Biochemist: The target is the bacterial toxin HigB-1: MRFVIVSKKSLALYTELKGAERYPPGIVDAFFDAIAMIDAIQDDKELLAFRGYHFEKLKGKLKAFHSLRLNKQYRLLVKLLEDGEGKYFEIADIDDYH

The starting nanobody, numbered sequentially, is: DVQLVESGGGLVQAGGSLRLSCAASGFTFSDYLMYWGRQAPGKGREWVSGINADGDNTAYASSVKGRFTISRDNAKNTLYLQMNNLKPEDTALYYCVKVEFRYDGGGILIGPKYYWGQGTQVTVSS

Modelled complex:
């Protein structure tokens, strides 16, 4: 699916590898894997088949977001949006959800 | 015409070292983010390491961090991977990868384009 990276930190990490050293081991791997999965799918419901991501809509202050779990401590925050070309993901920050 | 030619693979004992090279041509090498990828027998392709265009930023898969070092020489149009303390699980075909980010008219990424070399085989015996 199409996506945009709206976080300056996440965009710099994805396009320039900037700030990779700031994350715990395995988080940069998981970030790249999650974006590769988002790129490869044709519909957001396909993410539900990948149980390791725990793709879910959040509640409360983050109710506008969905998340993909990167590990026990970190998740990737995304929005599922739509324009004239169809659905796309708006990729925000890597979030410490502990 | 993008060309990526990997070399430096071979057979090595566990704990040994290898240095991979990738000769790049057909594009302005210094303008592009580069990856090393690998594919082990019976597995999908795996991202190993990346380096930004000017070489200031690097990143590593957790499985290789501390053992592998990516570098580039923009004057020689060459990408390198120094592999130390090799393990049997590092056995794979290793690929040099050029990354091109592409966007639609609304600024939405429509998929990065990857240009892959033919690969160089690394085999680590126990």
């Amino acid at each position: 699916m199409r996506f945009v990276i709206v976080s300056k930190k996440s965009l710099a990490l994805y396009t320039e590898l900037k700030g990779a050293e700031r994350y715990p081991p395995g988080i940069v791997d998981a970030f790249f894997d999650a974006i590769a999965m988002i790129d490869a799918i044709q519909d957001d419901k396909e993410l539900l088949a990948f149980r390791g991501y725990h793709f879910e809509k959040l509640k409360g202050k983050l109710k506008a977001f969905h998340s993909l779990r990167l590990n026990k401590q970190y998740r990737l925050l995304v929005k599922l949006l739509e324009d004239g070309e169809g659905k796309y993901f708006e990729i925000a920050d890597i979030d410490d959800y502990h | 015409d993008v060309q990526l030619v990997e070399s430096g693979g071979g057979l090595v004992q566990a704990g040994g070292s290898l240095r991979l090279s990738c000769a790049a041509s057909g594009f302005t090498f210094s303008d592009y983010l580069m990856y090393w990828g690998r594919q082990a027998p019976g597995k999908g392709r795996e991202w190993v390491s990346g380096i930004n265009a000017d070489g200031d930023n690097t990143a590593y898969a957790s499985s290789v961090k501390g053992r592998f070092t990516i570098s580039r020489d923009n004057a020689k149009n060459t990408l390198y991977l120094q592999m130390n303390n090799l393990k049997p699980e590092d056995t794979a075909l290793y690929y040099c990868v050029k990354v091109e980010f592409r966007y639609d008219g609304g600024g939405i990424l429509i998929g990065p384009k990857y240009y892959w070399g033919q690969g160089t085989q690394v085999t680590v015996s126990s």

Structural biologist: The structures and binding effects are computed rather than measured, and may be mistaken.

Biochemist: The first mutant has Leu33 to Ile and Tyr35 to Gly in CDR1, and Phe101 to Leu and Ile110 to Leu in CDR3. On the target, Leu33 contacts Thr15, Glu16 and Leu17, Tyr35 grazes Tyr14 and Phe32, Phe101 meets Tyr14 and Thr15, and Ile110 meets Arg2. Does this loosen the hold?

Structural biologist: Yes, the predicted hold is reduced. No reliable pose emerges, so the cause is unclear.

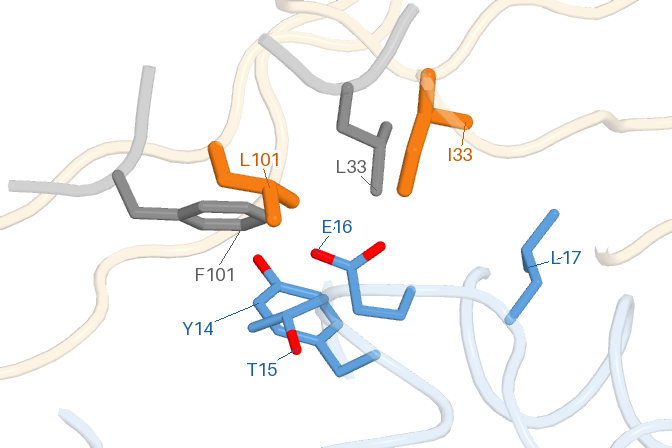
Leu33 to Ile and Phe101 to Leu near target Tyr14 to Leu17, with old side chains gray, new ones orange and target residues blue. Here and below, any dashes link polar atoms that lie close in one sampled model; the text goes by what most predictions agree on, which may be fewer bonds.

Biochemist: True or false: Phe101 to Tyr with Pro112 to Ala costs binding. Pro112, in CDR3, skims target Tyr14 and Asp39.

Structural biologist: False; predicted binding improves, making this the parent, the design to beat. Tyr101 keeps the ring's packing and hydrogen-bonds to target Tyr14's backbone. That may explain the gain, though Ala112, lightly touching target Phe3 and Tyr14, could contribute.

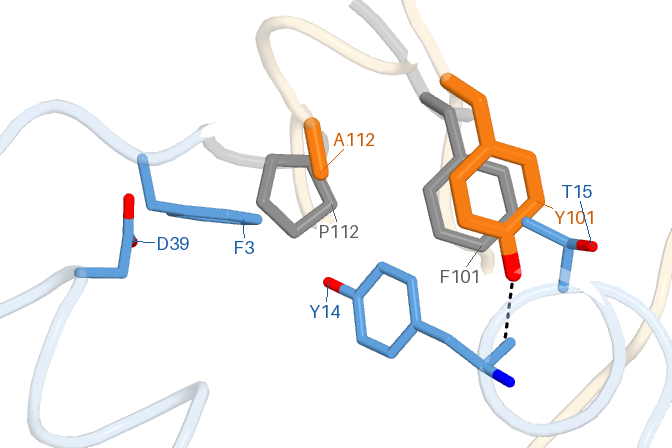
Phe101 to Tyr and Pro112 to Ala near target Phe3, Tyr14, Thr15 and Asp39.

Biochemist: Does Tyr101 to Phe, with Asp54 to Gly in CDR2, leave affinity intact? Asp54 has no stable target contact.

Structural biologist: No, predicted affinity drops. Phe101 still packs but lacks the hydroxyl that bonds to target Tyr14, the likeliest cause. Gly54 remains uninvolved.

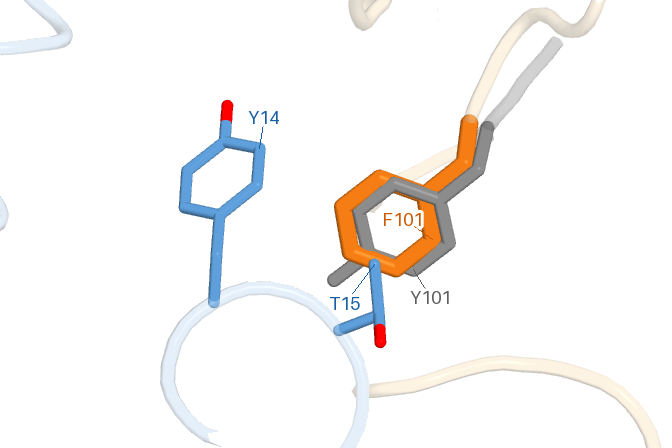
Tyr101 to Phe beside target Tyr14 and Thr15.

Biochemist: In CDR3, Gly111 brushes target Phe3, and Tyr114 hydrogen-bonds to target Tyr14. Do Gly111 to Arg and Tyr114 to Asn weaken the grip?

Structural biologist: Yes, the modelled grip weakens. Arg111 forms a salt bridge with target Asp83 but approaches the like-charged Arg2. Asn114 bonds to target Tyr14 and Asp39, while binder Tyr101 loses Tyr14. Repulsion and that loss may outweigh the new bonds.

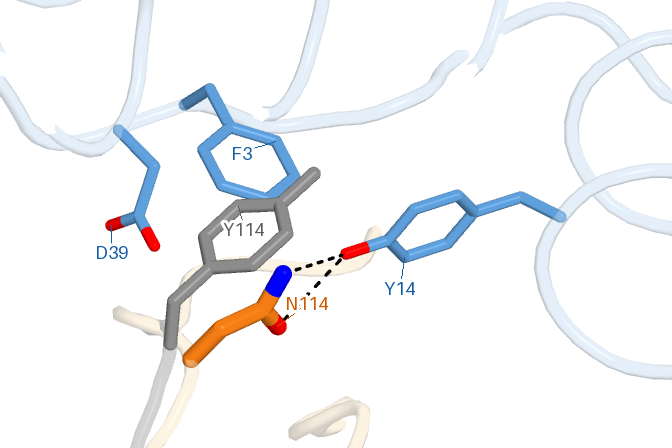
Tyr114 to Asn near target Phe3, Tyr14 and Asp39, with the old binder overlaid on the new pose.

Biochemist: True or false: Gly106 to Ser, Leu109 to Ile, Gly111 to Ser and Ala112 to Thr, all in CDR3, cost binding. Gly106 has no steady partner; Leu109 nestles against target Phe3, Ile5, Leu11 and Tyr14, pairing backbones with Ile5.

Structural biologist: True, predicted binding falls sharply. Ile109 retains only target Phe3, and Thr112's new bond to target Tyr14 apparently cannot compensate. Branching next to the backbone may suit position 109 poorly.

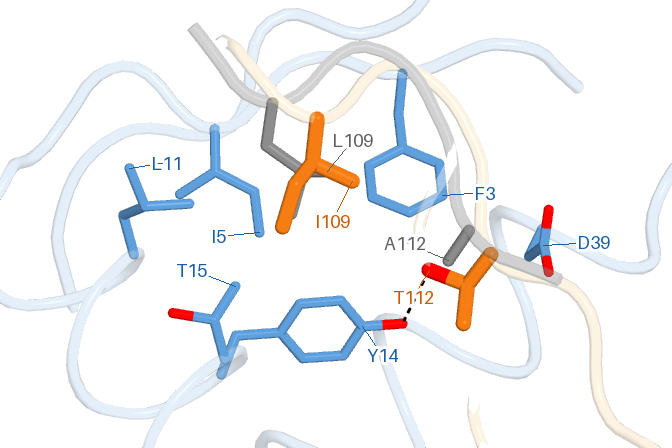
Leu109 to Ile and Ala112 to Thr near target Phe3, Ile5, Leu11 and Tyr14.

Biochemist: Does affinity survive Val99 to Ile and Ile110 to Val unchanged? In CDR3, Val99 just reaches target Tyr14, and Ile110 rests on target Val4.

Structural biologist: No, predicted affinity actually rises greatly, giving a new parent. Ile99 packs against target Tyr14 and Phe32, its extra carbon probably filling a hydrophobic gap. Val110 keeps the same partner.

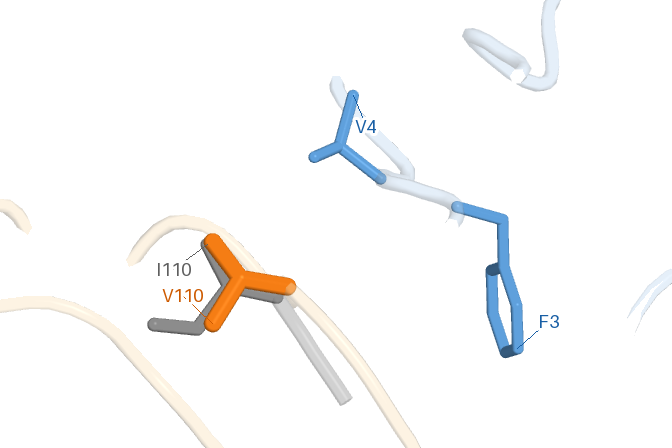
Ile110 to Val beside target Phe3 and Val4.

Biochemist: Ala59 in CDR2 now contacts target Val28. Does Ala59 to Pro with Leu109 to Glu reduce the hold?

Structural biologist: Yes, the predicted hold is far weaker, with no trustworthy pose. A charge in Leu109's greasy site is plausibly costly, but proline could also distort the binder's backbone.

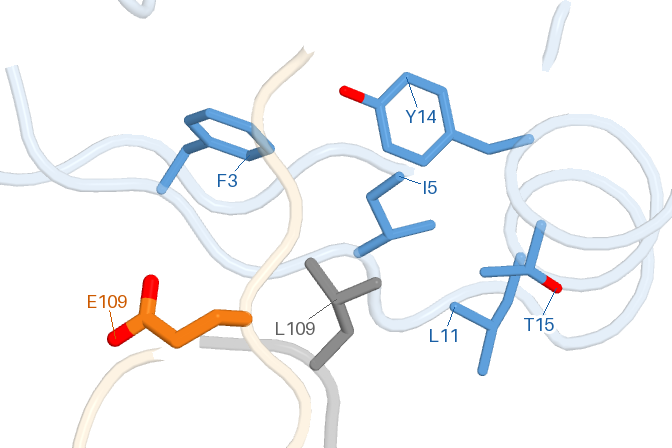
Leu109 to Glu near target Phe3, Ile5, Leu11 and Tyr14.

Biochemist: True or false: Leu33 to Phe with Ile99 to Val costs binding. Leu33 still lies along target Thr15 to Leu17.

Structural biologist: True, much of the computed binding goes. Phe33 trades target Glu16 for Phe32, and Val99 only grazes target Tyr14. Reopening that gap probably hurts, though the bulkier ring may too.

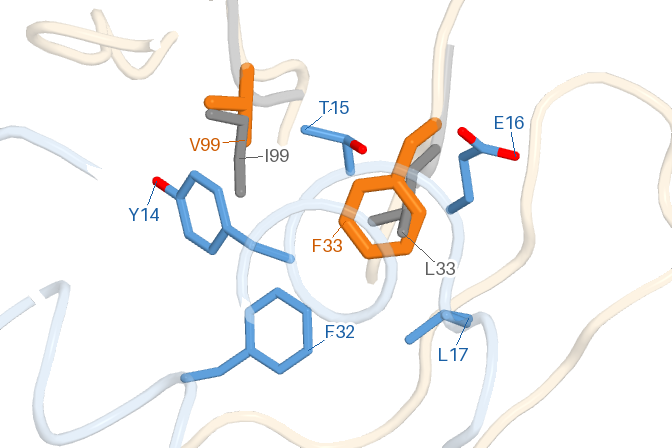
Leu33 to Phe and Ile99 to Val near target Tyr14 to Leu17 and Phe32.

Biochemist: Asn57 in CDR2 bonds to target Glu16's backbone and leans on Leu17. Does Asn57 to Gly with Tyr101 to Phe leave affinity intact?

Structural biologist: No, predicted affinity drops steeply. Both positions lose their hydrogen bonds to the target backbone, and Gly57 hardly reaches target Leu17. The losses probably compound.

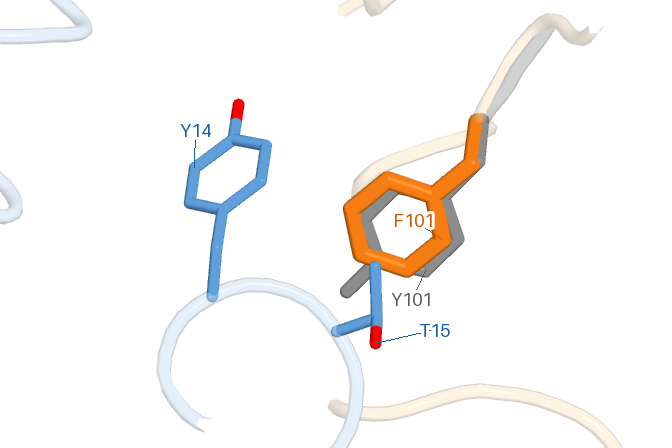
Tyr101 to Phe beside target Tyr14 and Thr15.

Biochemist: Do Leu33 to Ile and Leu109 to Phe loosen the hold? Leu109 still pairs with target Ile5.

Structural biologist: Yes, considerably, in the prediction. Ile33 keeps leucine's partners. Phe109 adds target Val4 but loses the backbone bond to Ile5, suggesting the ring pushes the chains out of alignment.

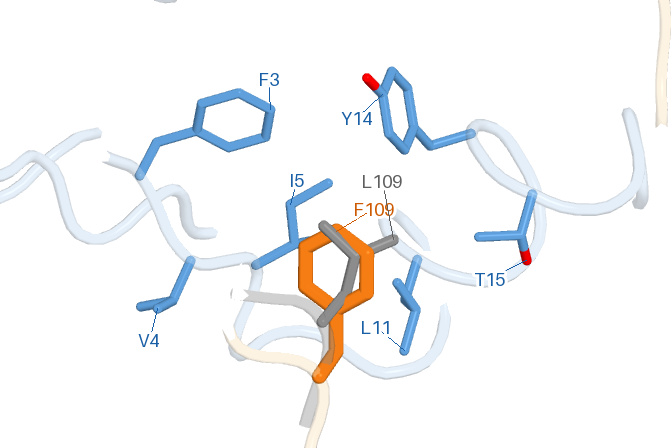
Leu109 to Phe near target Phe3, Val4, Ile5, Leu11 and Tyr14.

Biochemist: True or false: Asn57 to Arg with Tyr101 to Phe, altering the partners of target Glu16 and Tyr14, costs binding.

Structural biologist: True, the predicted loss is large. Arg57 forms a salt bridge with target Glu16 and lies along Leu17 and Lys18, but both bonds to the target backbone vanish. The missing hydroxyl is again a suspect, so arginine cannot be judged alone.

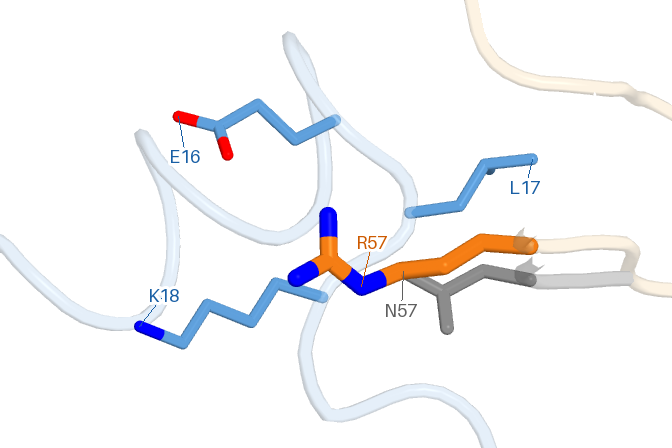
Asn57 to Arg beside target Glu16, Leu17 and Lys18.

Biochemist: Does Ala59 to Leu with Tyr114 to Arg preserve affinity? Ala59 touches target Val28; Tyr114 bonds to target Tyr14 and covers Ala36 and Asp39.

Structural biologist: No, computed affinity drops substantially. Arg114 keeps the bond but leaves target Asp39. Leu59 adds target Leu17 and Ala20, while framework Trp47 loses target Leu17 and Phe32, perhaps through crowding.

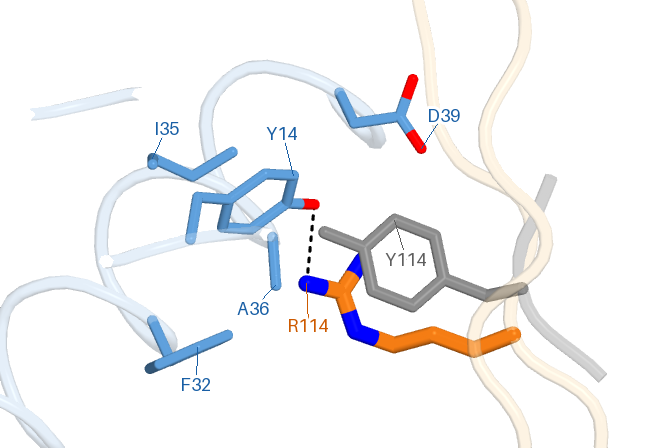
Tyr114 to Arg near target Tyr14, Phe32, Ala36 and Asp39.

Biochemist: Do Asn57 to Gly, Ile99 to Val, Gly107 to Asn and Val110 to Ile weaken the grip? Gly107, in CDR3, has no regular contact, and Val110 sits on target Val4.

Structural biologist: Yes, the expected grip is much weaker. Ile110 keeps its partner and Asn107 brushes target Leu11. More likely causes are Gly57's lost bond to target Glu16 and Val99's lost packing on target Tyr14 and Phe32.

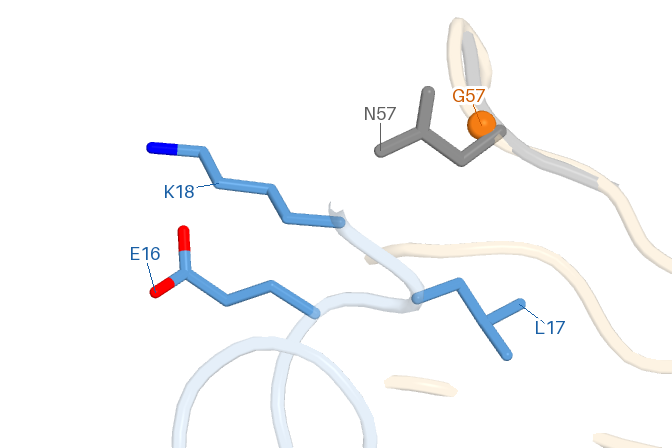
Asn57 to Gly beside target Glu16, Leu17 and Lys18.

Biochemist: True or false: Leu33 to Thr, Gly50 to Ser, Thr58 to Ala and Tyr114 to Asn cost binding. Gly50 and Thr58, in CDR2, skim target Leu17.

Structural biologist: True, predicted binding suffers heavily. Thr33 bonds to target Thr15's backbone, Ser50 meets target Leu17, and Asn114 bonds to target Tyr14 and Asp39. These gains seem not to repay the packing that Leu33 and Tyr114 supply.

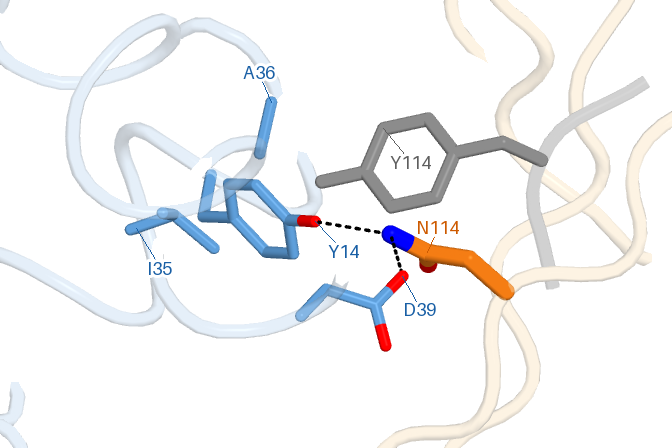
Tyr114 to Asn near target Tyr14, Ala36 and Asp39.

Biochemist: Do Asp54 to Ala, Asn57 to Arg, Arg102 to Leu and Val110 to Met leave affinity as it is? Like Asp54, Arg102 in CDR3 lacks a steady target partner.

Structural biologist: No, predicted affinity increases, and this becomes the parent. Arg57 lies along target Leu17 and Lys18 without a salt bridge, Met110 keeps target Val4, and Ala54 and Leu102 stay uninvolved. Binder Ala112 settles onto target Tyr14, yet Tyr101 loses its hydrogen bond. The contacts don't clearly explain the gain.

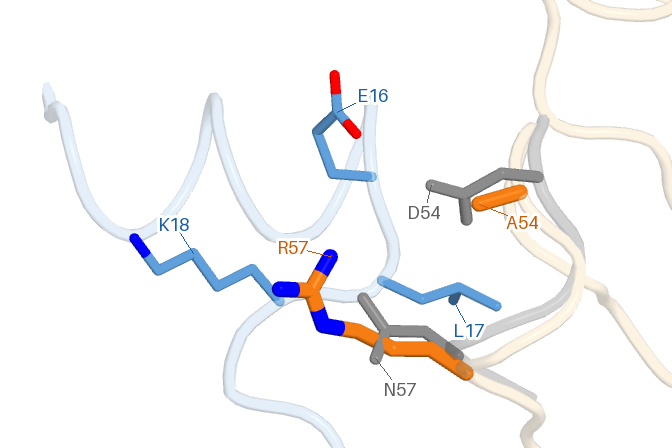
Asn57 to Arg and Asp54 to Ala, with target Glu16, Leu17 and Lys18.

Biochemist: Does Tyr103 to Leu with Ala112 to Pro reduce the hold? Tyr103, in CDR3, lightly touches target Leu11 and Thr15.

Structural biologist: Yes, the predicted hold is greatly reduced, and the pose is uncertain. Proline may disrupt the loop beside target Tyr14, or Tyr103 may support its shape.

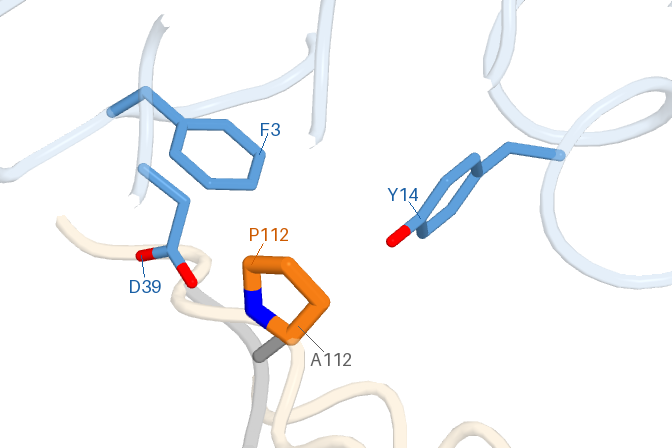
Ala112 to Pro near target Phe3, Tyr14 and Asp39.

Biochemist: True or false: Tyr101 to Arg with Leu109 to Phe costs binding. Both old residues press on target Tyr14.

Structural biologist: True, predicted binding declines severely, without a dependable pose. Disturbing two partners of that ring is a plausible cause.

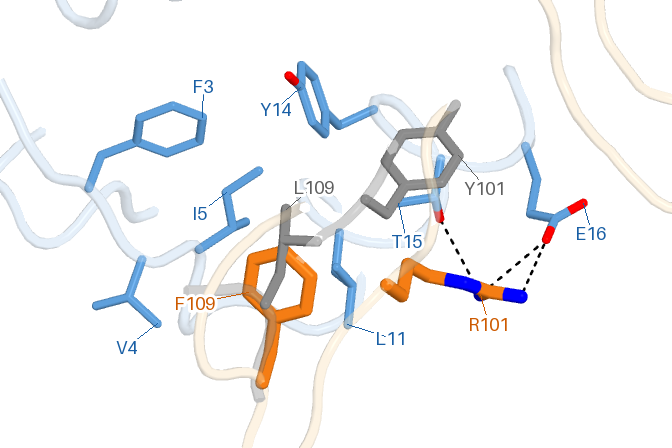
Leu109 to Phe and Tyr101 to Arg near target Ile5, Leu11, Tyr14 and Thr15.

Biochemist: Does Ala59 to Leu with Tyr103 to Asn leave affinity intact? Ala59 still meets target Val28.

Structural biologist: No, modelled affinity is far lower. Leu59 swaps target Val28 for Leu17 and Ala20, and binder Trp47 again loses target Leu17, suggesting crowding. Asn103 makes no lasting contact and may share the blame.

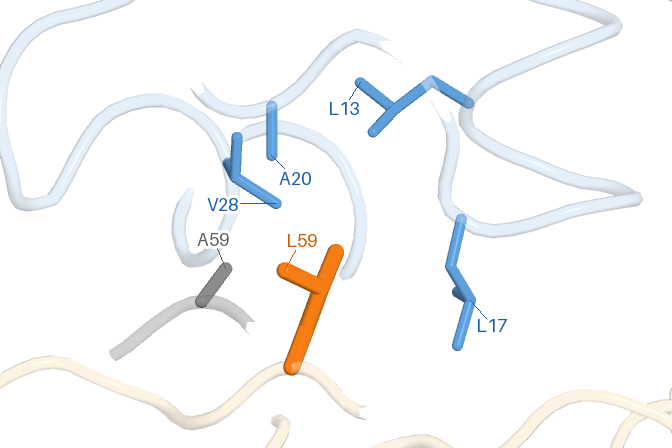
Ala59 to Leu near target Leu17, Ala20 and Val28.

Biochemist: Which design is best overall?

Structural biologist: The current parent, carrying Ala54, Arg57, Ile99, Tyr101, Leu102, Met110 and Ala112. It has a confident pose and is predicted to bind far better than the start: DVQLVESGGGLVQAGGSLRLSCAASGFTFSDYLMYWGRQAPGKGREWVSGINAAGDRTAYASSVKGRFTISRDNAKNTLYLQMNNLKPEDTALYYCVKIEYLYDGGGILMGAKYYWGQGTQVTVSS

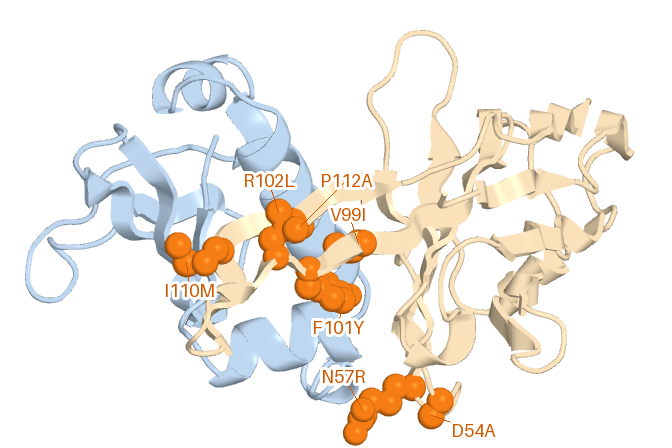
The final complex, with the target pale blue, the binder pale orange and side chains differing from the start as orange spheres.

Biochemist: What does this target want from a binder?

Structural biologist: The predictions favor close packing around target Tyr14, using binder Ile99, Tyr101, a small Ala112 and the hydrogen-bonding Tyr114. They favor Leu109 and Gly111, whose backbones pair with target Ile5 and Phe3, and a hydrophobic residue at 110 over target Val4. Around target Leu17 and Val28, they favor binder Leu33, Trp47, a small Ala59, and Asn or Arg rather than Gly at 57.

They disfavor replacing Leu109, Tyr101 or Tyr103, enlarging Ala59, and trading packing for polar contacts. Since the substitutions always come in groups, each individual preference remains an inference.